# Reading a minibinder interface on a GFA family protein

The binder covers a patch of short strands and surrounding loops on its target, a GFA family protein from Pseudomonadota. The surface mixes hydrophobic side chains with polar and charged ones, and the 63-residue minibinder meets it with three helices.

Target sequence: MTANVEGNPMTRGSCFCGAVKFQFSGEMTPIQYCHAERCRKSSGAAAAVEALAPIEGFEWVSGEDNLTHFEAPLLDKPPAYRKSFCSTCGSPMPSELDGLPYMFINPGVLDDDPGSRPFRHAFTAQKACWHEITDQLPQHEALPDGPNVDTLKE

Starting binder sequence: GLEEIFDAVTALSHAEPDELPGAIERTKRDIKRREKNVKDDRDLRIIEGLKIILKALEKKYNN

The two are predicted to dock like this:
Amino acid sequence: MTANVEGNPMTRGSCFCGAVKFQFSGEMTPIQYCHAERCRKSSGAAAAVEALAPIEGFEWVSGEDNLTHFEAPLLDKPPAYRKSFCSTCGSPMPSELDGLPYMFINPGVLDDDPGSRPFRHAFTAQKACWHEITDQLPQHEALPDGPNVDTLKE
Amino acid sequence: GLEEIFDAVTALSHAEPDELPGAIERTKRDIKRREKNVKDDRDLRIIEGLKIILKALEKKYNN
Repeated sequence: MTANVEGNPMTRGSCFCGAVKFQFSGEMTPIQYCHAERCRKSSGAAAAVEALAPIEGFEWVSGEDNLTHFEAPLLDKPPAYRKSFCSTCGSPMPSELDGLPYMFINPGVLDDDPGSRPFRHAFTAQKACWHEITDQLPQHEALPDGPNVDTLKE
Repeated sequence: GLEEIFDAVTALSHAEPDELPGAIERTKRDIKRREKNVKDDRDLRIIEGLKIILKALEKKYNN
């Protein structure tokens, strides 16, 4: 892990071809595996690998102008956020969540260890029929109820 | 923990209309719980992030 001019630790990332590079100093969330059909189609993988980082401390190092953005339409069904990717190689790149102070990041494009680790599988009812989950992480068939355990103790 | 932020964002992205009231109430409870237990600036930033996401959930539910 490197540091910016102010000495803050930085997490770096880049696309497959190297045309786009970014870094951020904020704390990344734990990593979610999303098995929803939209997440699978957006990523082309068995599940999307997802995390969030604060916009504060995020910066494009180079190649921001080489991004293509796809905006999901506002529909009866999610998602309602942008997908960003390198126009040269197609690698998914961080995207802003409209009106929120977070960048959406697929950790597979990171060049440094972010420290964060996977914490759950979401939307496993829509899991690809050919894929088997083999870890011991919590699995949620639909929308996760996550760390809101205090409501169960009422 | 930053799990509450991800829970709220996941709901904003994936909740069906009939799931939004529950997500809104859960996010409100998370904010209240965090406000009772503020220890440092990190806690304050998490609370502020949750409040911004809560407003987005409420807007989506009402529109």

Every structure and binding effect described here comes from computation, and none has been measured at the bench.

At the start, binder helix 1 supplies most of the interface, running past the target's Q32, L52, F119 and F123. Helix 2 touches target L143, and helix 3 lies against target L100 and P101. A script chooses the mutations, and each step is compared with the current lead, the best design up to that point.

## Step 1: D7S and R26K

Binder D7 forms a salt bridge with target R120 and touches P147, while binder R26 only grazes the target's L143, P144 and D145. What follows when D7 becomes serine and R26 becomes lysine?

Result: Predicted binding is stronger, and this design becomes the current lead. S7 hydrogen-bonds to R120, and K26 settles against D145. Removing a negative charge near the acidic D145 may outweigh the lost salt bridge, though neither mutation can be credited alone.

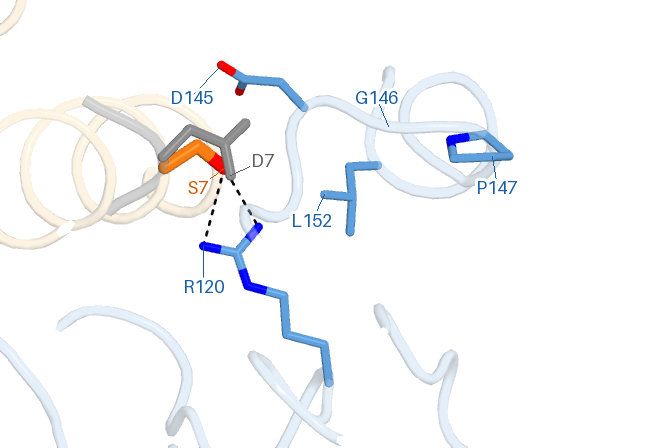
D7S near target R120, D145 and P147, with the old side chain in gray, the new one in orange and the target's residues in blue. Here and below, any dashes link polar atoms that lie close in one sampled model; some don't hold up in repeat predictions, and the text doesn't count them.

## Step 2: T10I and E16Y

Binder T10 hydrogen-bonds to target Q32 and touches F123; E16, in a binder loop, has no lasting target contact. How do isoleucine and tyrosine fare in their places?

Result: The pair is inferior by the score and is set aside. I10 keeps F123 but cannot hydrogen-bond to Q32, and Y16 finds no partner. Isoleucine may be too bulky beside the polar Q32, or the cost may lie with Y16.

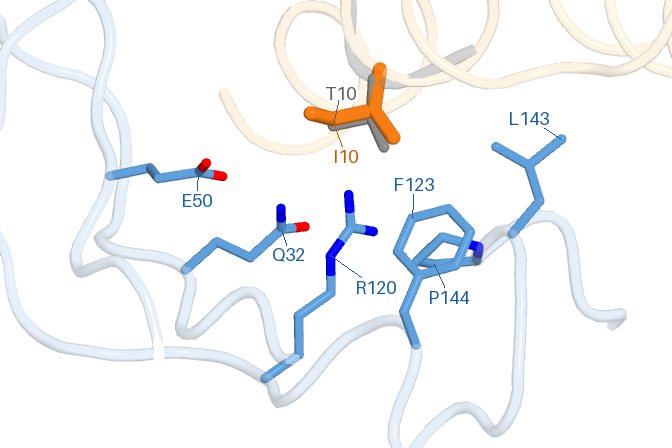
T10I among target Q32, R120, F123 and L143.

## Step 3: F6E and G22V

Binder F6 lies against the target's Q32, E50, A51, L52 and F119, whereas G22 makes no steady contact. What happens with glutamate at 6 and valine at 22?

Result: The change is predicted to be neutral, so the lead stays. E6 retains Q32 and F119 and hydrogen-bonds to target T29, but brings its charge close to the like-charged E50. V22 reaches target P147. Gains and losses may cancel, and the aromatic ring appears replaceable.

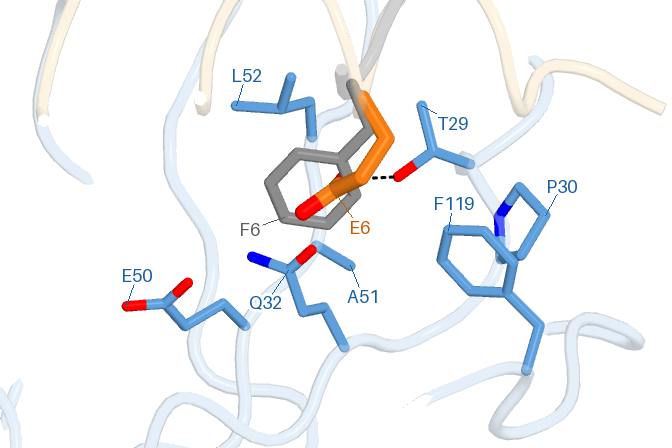
F6E with target T29, Q32, E50, L52 and F119.

## Step 4: E19Y

On binder helix 2, E19 rests against target L143. Does a tyrosine suit that leucine neighbor?

Result: The mutation is computed to be unfavorable and is dropped. Y19 only brushes L143, although binder T10 now touches that leucine and H14 hydrogen-bonds to target R38. The ring may fit less well than the flexible glutamate, but the contacts do not fully explain the loss.

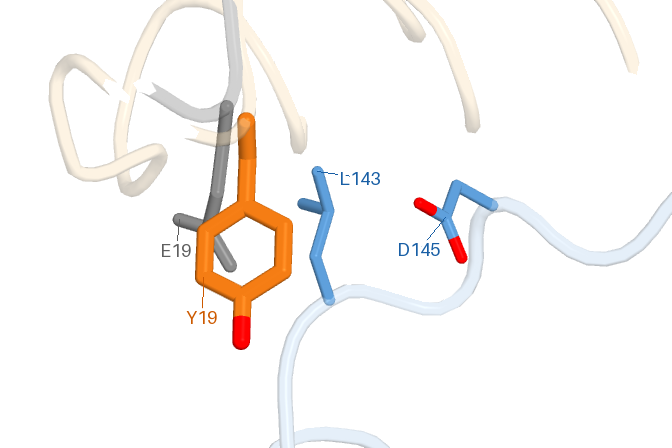
E19Y beside target L143 and D145.

## Step 5: H14F

Binder H14, toward the end of helix 1, touches target F123. What does a purely hydrophobic ring do here?

Result: Predicted binding is essentially unchanged, and H14 stays. F14 keeps F123 and spreads onto the target's C34, A36, R38 and C39, while binder T10 loses its hydrogen bond to Q32. The extra packing may merely offset that loss.

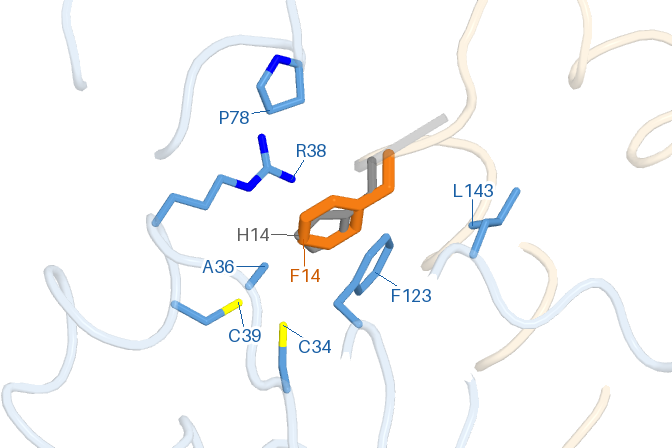
H14F with target C34, A36, R38, C39 and F123.

## Step 6: R42V and A56F

On binder helix 3, R42 forms a salt bridge with target E27, and A56 skims target L100. How does the design respond to valine at 42 and phenylalanine at 56?

Result: Together they are predicted to be deleterious, and neither is kept. V42 has no steady partner. F56 meets target G99 and L100, while binder L12 loses L100 and H14 gains a hydrogen bond to target R38. The missing salt bridge or crowding around L100 could be responsible.

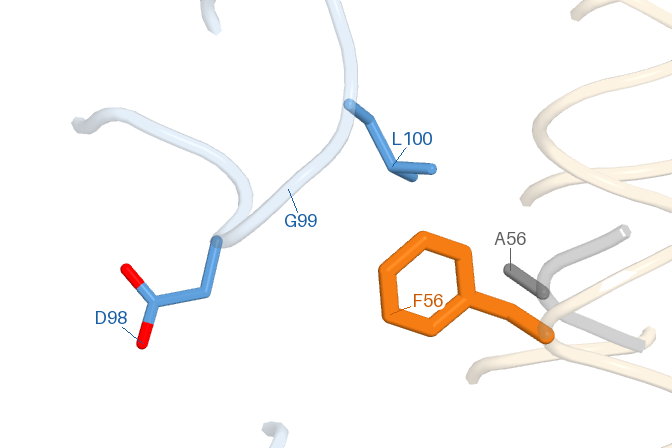
A56F next to target D98, G99 and L100.

## Step 7: S13Y

Binder S13, on helix 1, shares a backbone hydrogen bond with target R38. What comes of replacing this small residue with tyrosine?

Result: S13Y is superior by the score and joins the current lead. Y13 lies against target P79 and L97, while the R38 bond and binder L12's contact with L100 drop away. This mutation comes alone, so the gain is its own. Its ring probably covers nonpolar loop surface that serine cannot reach.

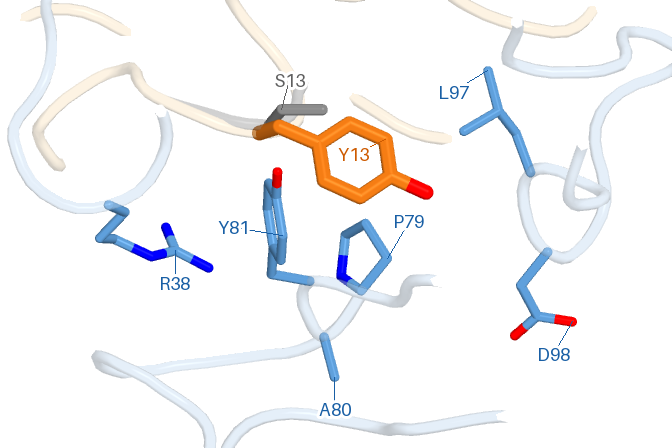
S13Y with target R38, P79, Y81 and L97.

## Step 8: F6M and I53V

Binder F6 still touches the target's Q32, E50, A51, L52 and F119, and binder I53 contacts L100 and Y102. How do methionine at 6 and valine at 53 compare?

Result: The pair is predicted to be beneficial, and both mutations are carried forward. M6 keeps all of phenylalanine's partners except E50. V53 touches only L100, and binder L12 regains that same leucine. Slimmer side chains may let the helices seat more comfortably, though their separate contributions are unknown.

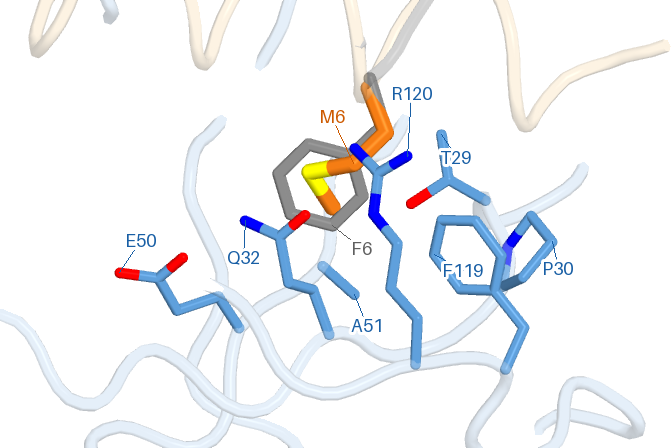
F6M among target Q32, E50, A51 and F119.

## Step 9: K60T

Near the end of binder helix 3, K60 lies alongside target K77. Does exchanging it for a short, uncharged threonine matter?

Result: The mutation is computed to be neutral and is not adopted. T60 makes only glancing contact with the target's K77, P78 and P79. This peripheral contact probably contributes little.

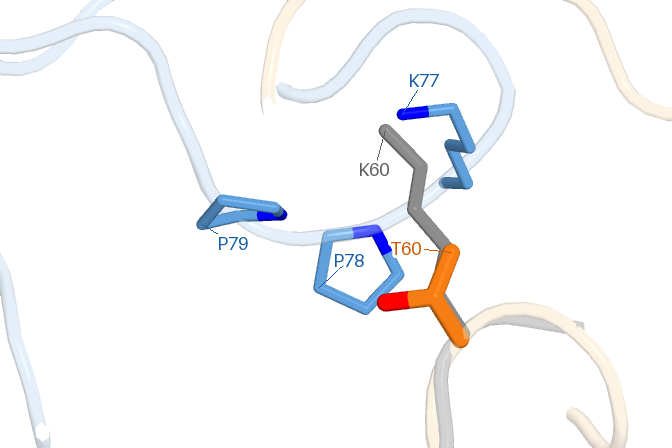
K60T near target K77, P78 and P79.

## Step 10: E3N and K26R

Binder E3 touches target P30 and F119, and binder K26 sits against D145. What is the effect of asparagine at 3 with arginine restored at 26?

Result: The score scarcely moves, and the lead holds. N3 retains only F119. R26 keeps D145 and hydrogen-bonds to the backbone of target P144, while binder R42 gains a salt bridge with target E154. Either basic residue seems acceptable at 26, which suggests, without proving, that D7S matters more in step 1.

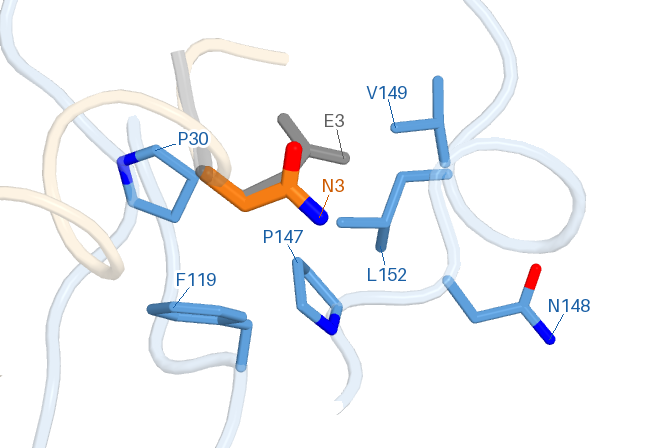
E3N with target P30, F119 and P147.

## Step 11: E3W and V9M

Binder E3 meets target P30 and F119, and binder V9 touches L52. What happens when they grow to tryptophan and methionine?

Result: Predicted binding is much weaker, and both mutations are discarded. W3 contacts target F119 and K153, and M9 extends beyond L52 to L97 and L100. Added bulk at either position could disturb how helix 1 sits, but the contacts do not account for so large a loss.

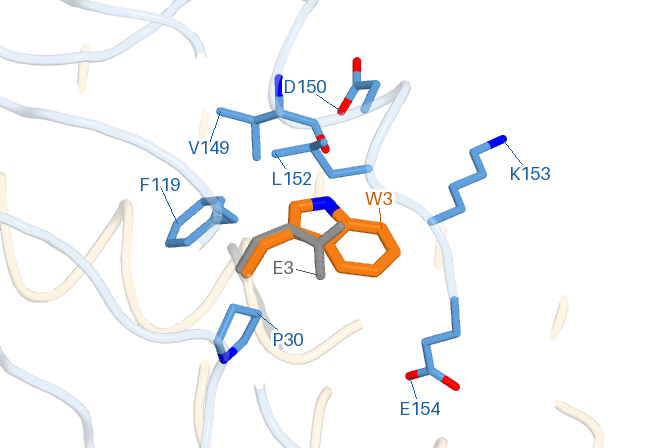
E3W with target P30, F119 and K153.

## Step 12: L2N and G49F

Binder L2 rests on target E27 and T29, while G49 on helix 3 just reaches target Y102. How do asparagine at 2 and phenylalanine at 49 perform?

Result: This combination is computed to be unfavorable, leaving the lead in place. N2 keeps both neighbors and hydrogen-bonds to the E27 backbone. F49 meets the target's P54, P101 and Y102; elsewhere, binder M6 gains E50 and I52 loses L100. The new ring may displace helix 3, or leucine's particular fit may be missed.

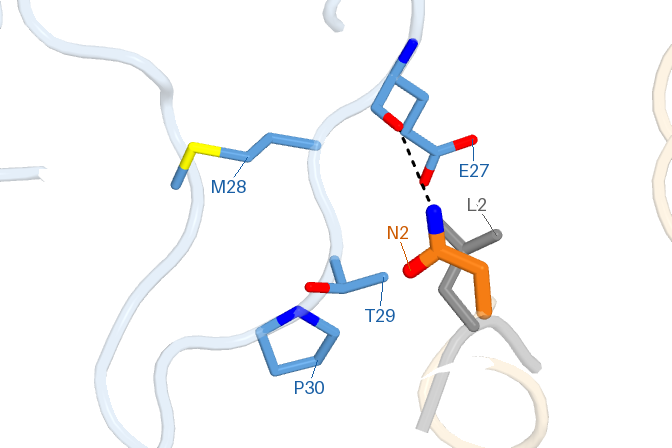
L2N beside target E27, M28 and T29.

## Step 13: E3G and T10V

Binder E3 contacts target P30 and F119, and binder T10 hydrogen-bonds to Q32. What do glycine at 3 and valine at 10 bring?

Result: They are predicted to be neutral and are not retained. G3 hardly reaches its former partners, and V10 touches target F123 without the Q32 bond. Valine is about the size of threonine, so size may matter more than the hydroxyl here.

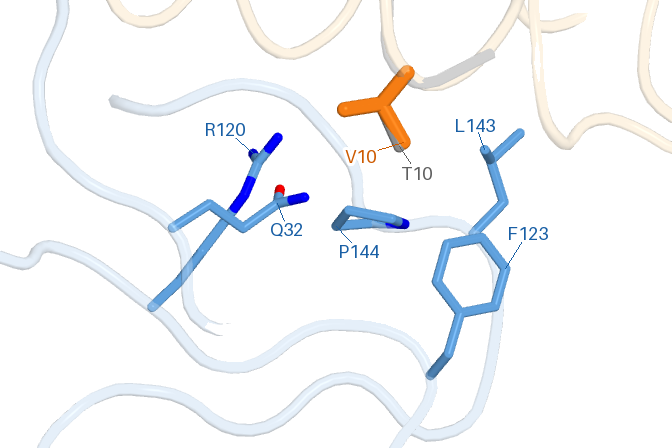
T10V among target Q32, F123 and L143.

## Step 14: E3K and I5V

Binder E3 lies by target P30 and F119, and binder I5 leans on Y102. How does a charge reversal at 3 play out alongside a shorter residue at 5?

Result: Predicted binding stays about level, and the lead is unchanged. K3 and V5 keep the same partners as before. Position 3 seems indifferent to charge, plausibly because these neighbors are nonpolar.

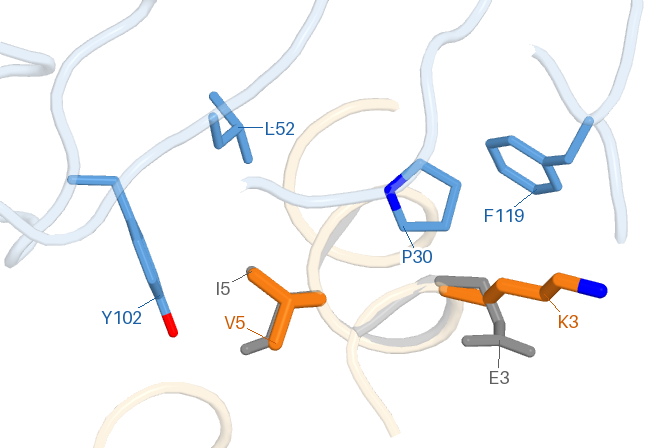
E3K and I5V with target P30, L52, Y102 and F119.

## Step 15: I5V

Here binder I5, which touches target Y102, becomes valine with no other change. What does that one methyl group contribute?

Result: The variant is comparable by the score, so I5 remains. V5 still reaches Y102, apparently well enough. This also implies that E3K hides no sizeable effect in step 14.

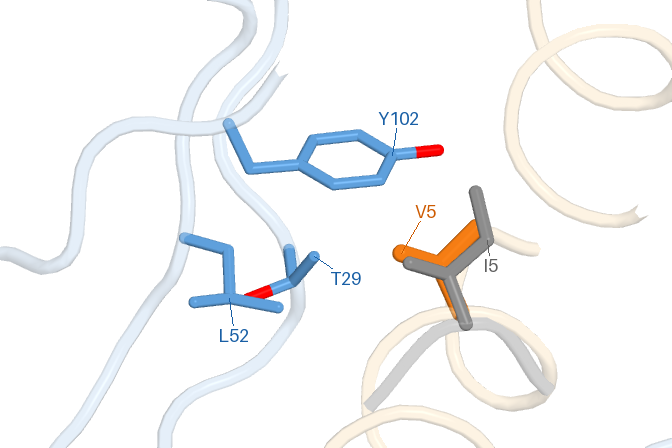
I5V with target T29, L52 and Y102.

## Step 16: L2Y and E19Y

Binder L2 contacts target E27 and T29, and binder E19 contacts L143. What is the outcome with tyrosine at both?

Result: The design is inferior by the score and goes no further. Y2 keeps leucine's partners, while Y19 moves to target A142 and P147. Helix 1 contacts also shift: T10, Y13 and H14 gain target L143, A80 and Y81 respectively, as A11 loses L143 and L12 loses L100. E19Y is unfavorable alone in step 4, so it may explain this result too.

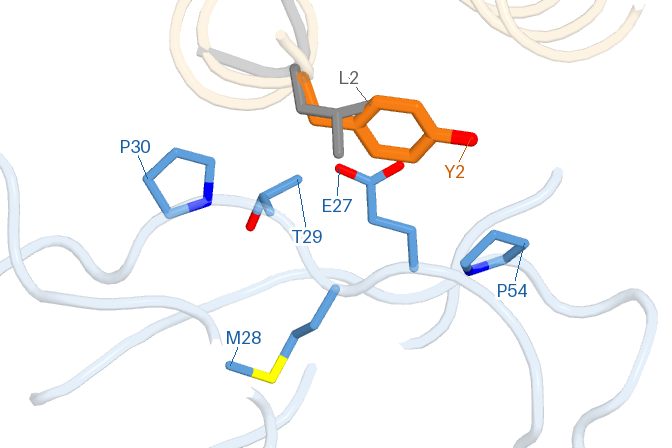
L2Y near target E27, T29 and P30.

## Step 17: L2I and T10I

Binder L2 sits against target E27 and T29, and binder T10 hydrogen-bonds to Q32. How does isoleucine serve at both positions?

Result: Predicted binding weakens, and the pair is passed over. I2 keeps the same neighbors, I10 trades the Q32 bond for target F123 and L143, and binder Y13 gains Y81. T10I also belongs to the unfavorable pair in step 2, whereas the pair containing T10V is neutral. That points toward excess bulk at 10, although L2I may contribute.

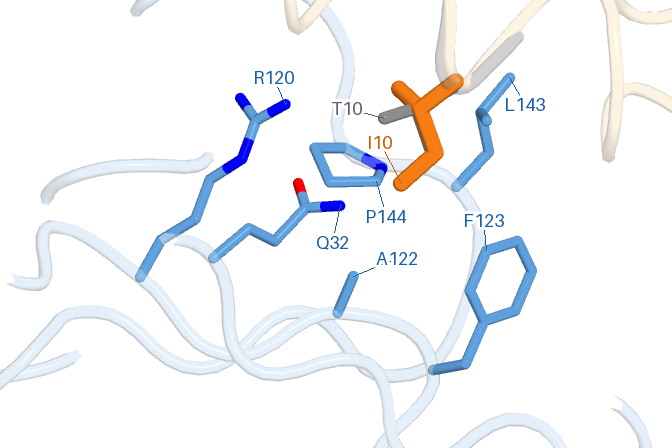
T10I with target Q32, F123 and L143.

## Step 18: V9F and K60Y

Binder V9 touches target L52, and binder K60 touches K77. What do aromatic rings do at these positions?

Result: The mutations are predicted to be deleterious together and are left out. F9 reaches the target's L52, L97 and F104, and Y60 rests on P78 and P79. As in step 11, a larger residue at 9 accompanies a loss, suggesting limited room, though neither step isolates it.

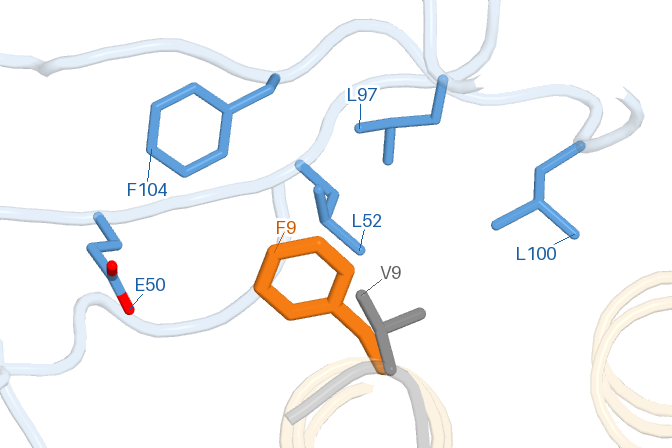
V9F among target L52, L97, L100 and F104.

## The best design

The lead from step 8 is the best overall, carrying F6M, D7S, S13Y, R26K and I53V. It is far superior to the starting design by the score, and its interface is predicted with confidence.

Final binder sequence: GLEEIMSAVTALYHAEPDELPGAIEKTKRDIKRREKNVKDDRDLRIIEGLKIVLKALEKKYNN

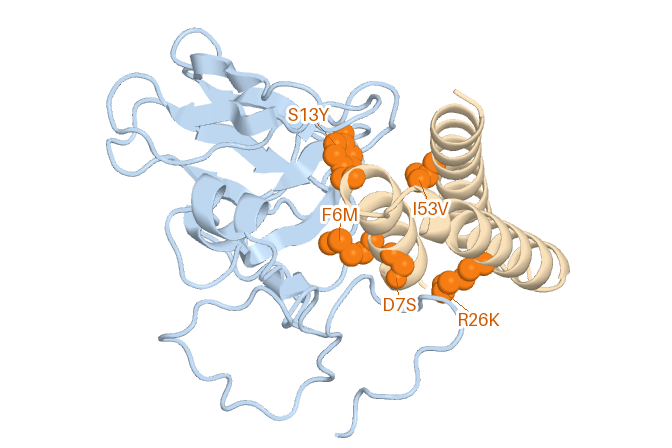
The final complex, with the target in pale blue, the binder in pale orange and the side chains that differ from the start as orange spheres.

## What this target wants from a binder

The predictions favor an interface carried by helix 1. Its best-supported feature is tyrosine at 13, against target P79 and L97. They also favor methionine at 6 over target Q32, A51, L52 and F119, and serine at 7, which in the final design hydrogen-bonds to target R120 and D145; both arrive in paired mutations. Compact residues appear to suit 9 and 10: valine against target L52, and threonine or valine near Q32.

Around this core, the favored design holds target L100 with binder L12, I52 and V53, and places basic residues at 26 and 42 beside target D145 and E27. Leucine is the safest choice at 2, since every replacement occurs in an unfavorable pair. Binder positions 3, 5, 14 and 60 tolerate some variation.

The predictions argue against tyrosine at 19 and, less directly, against isoleucine at 10, larger residues at 9, tryptophan at 3 and phenylalanine at 49 or 56. On this surface, touching more of the target is a poor guide to stronger predicted binding.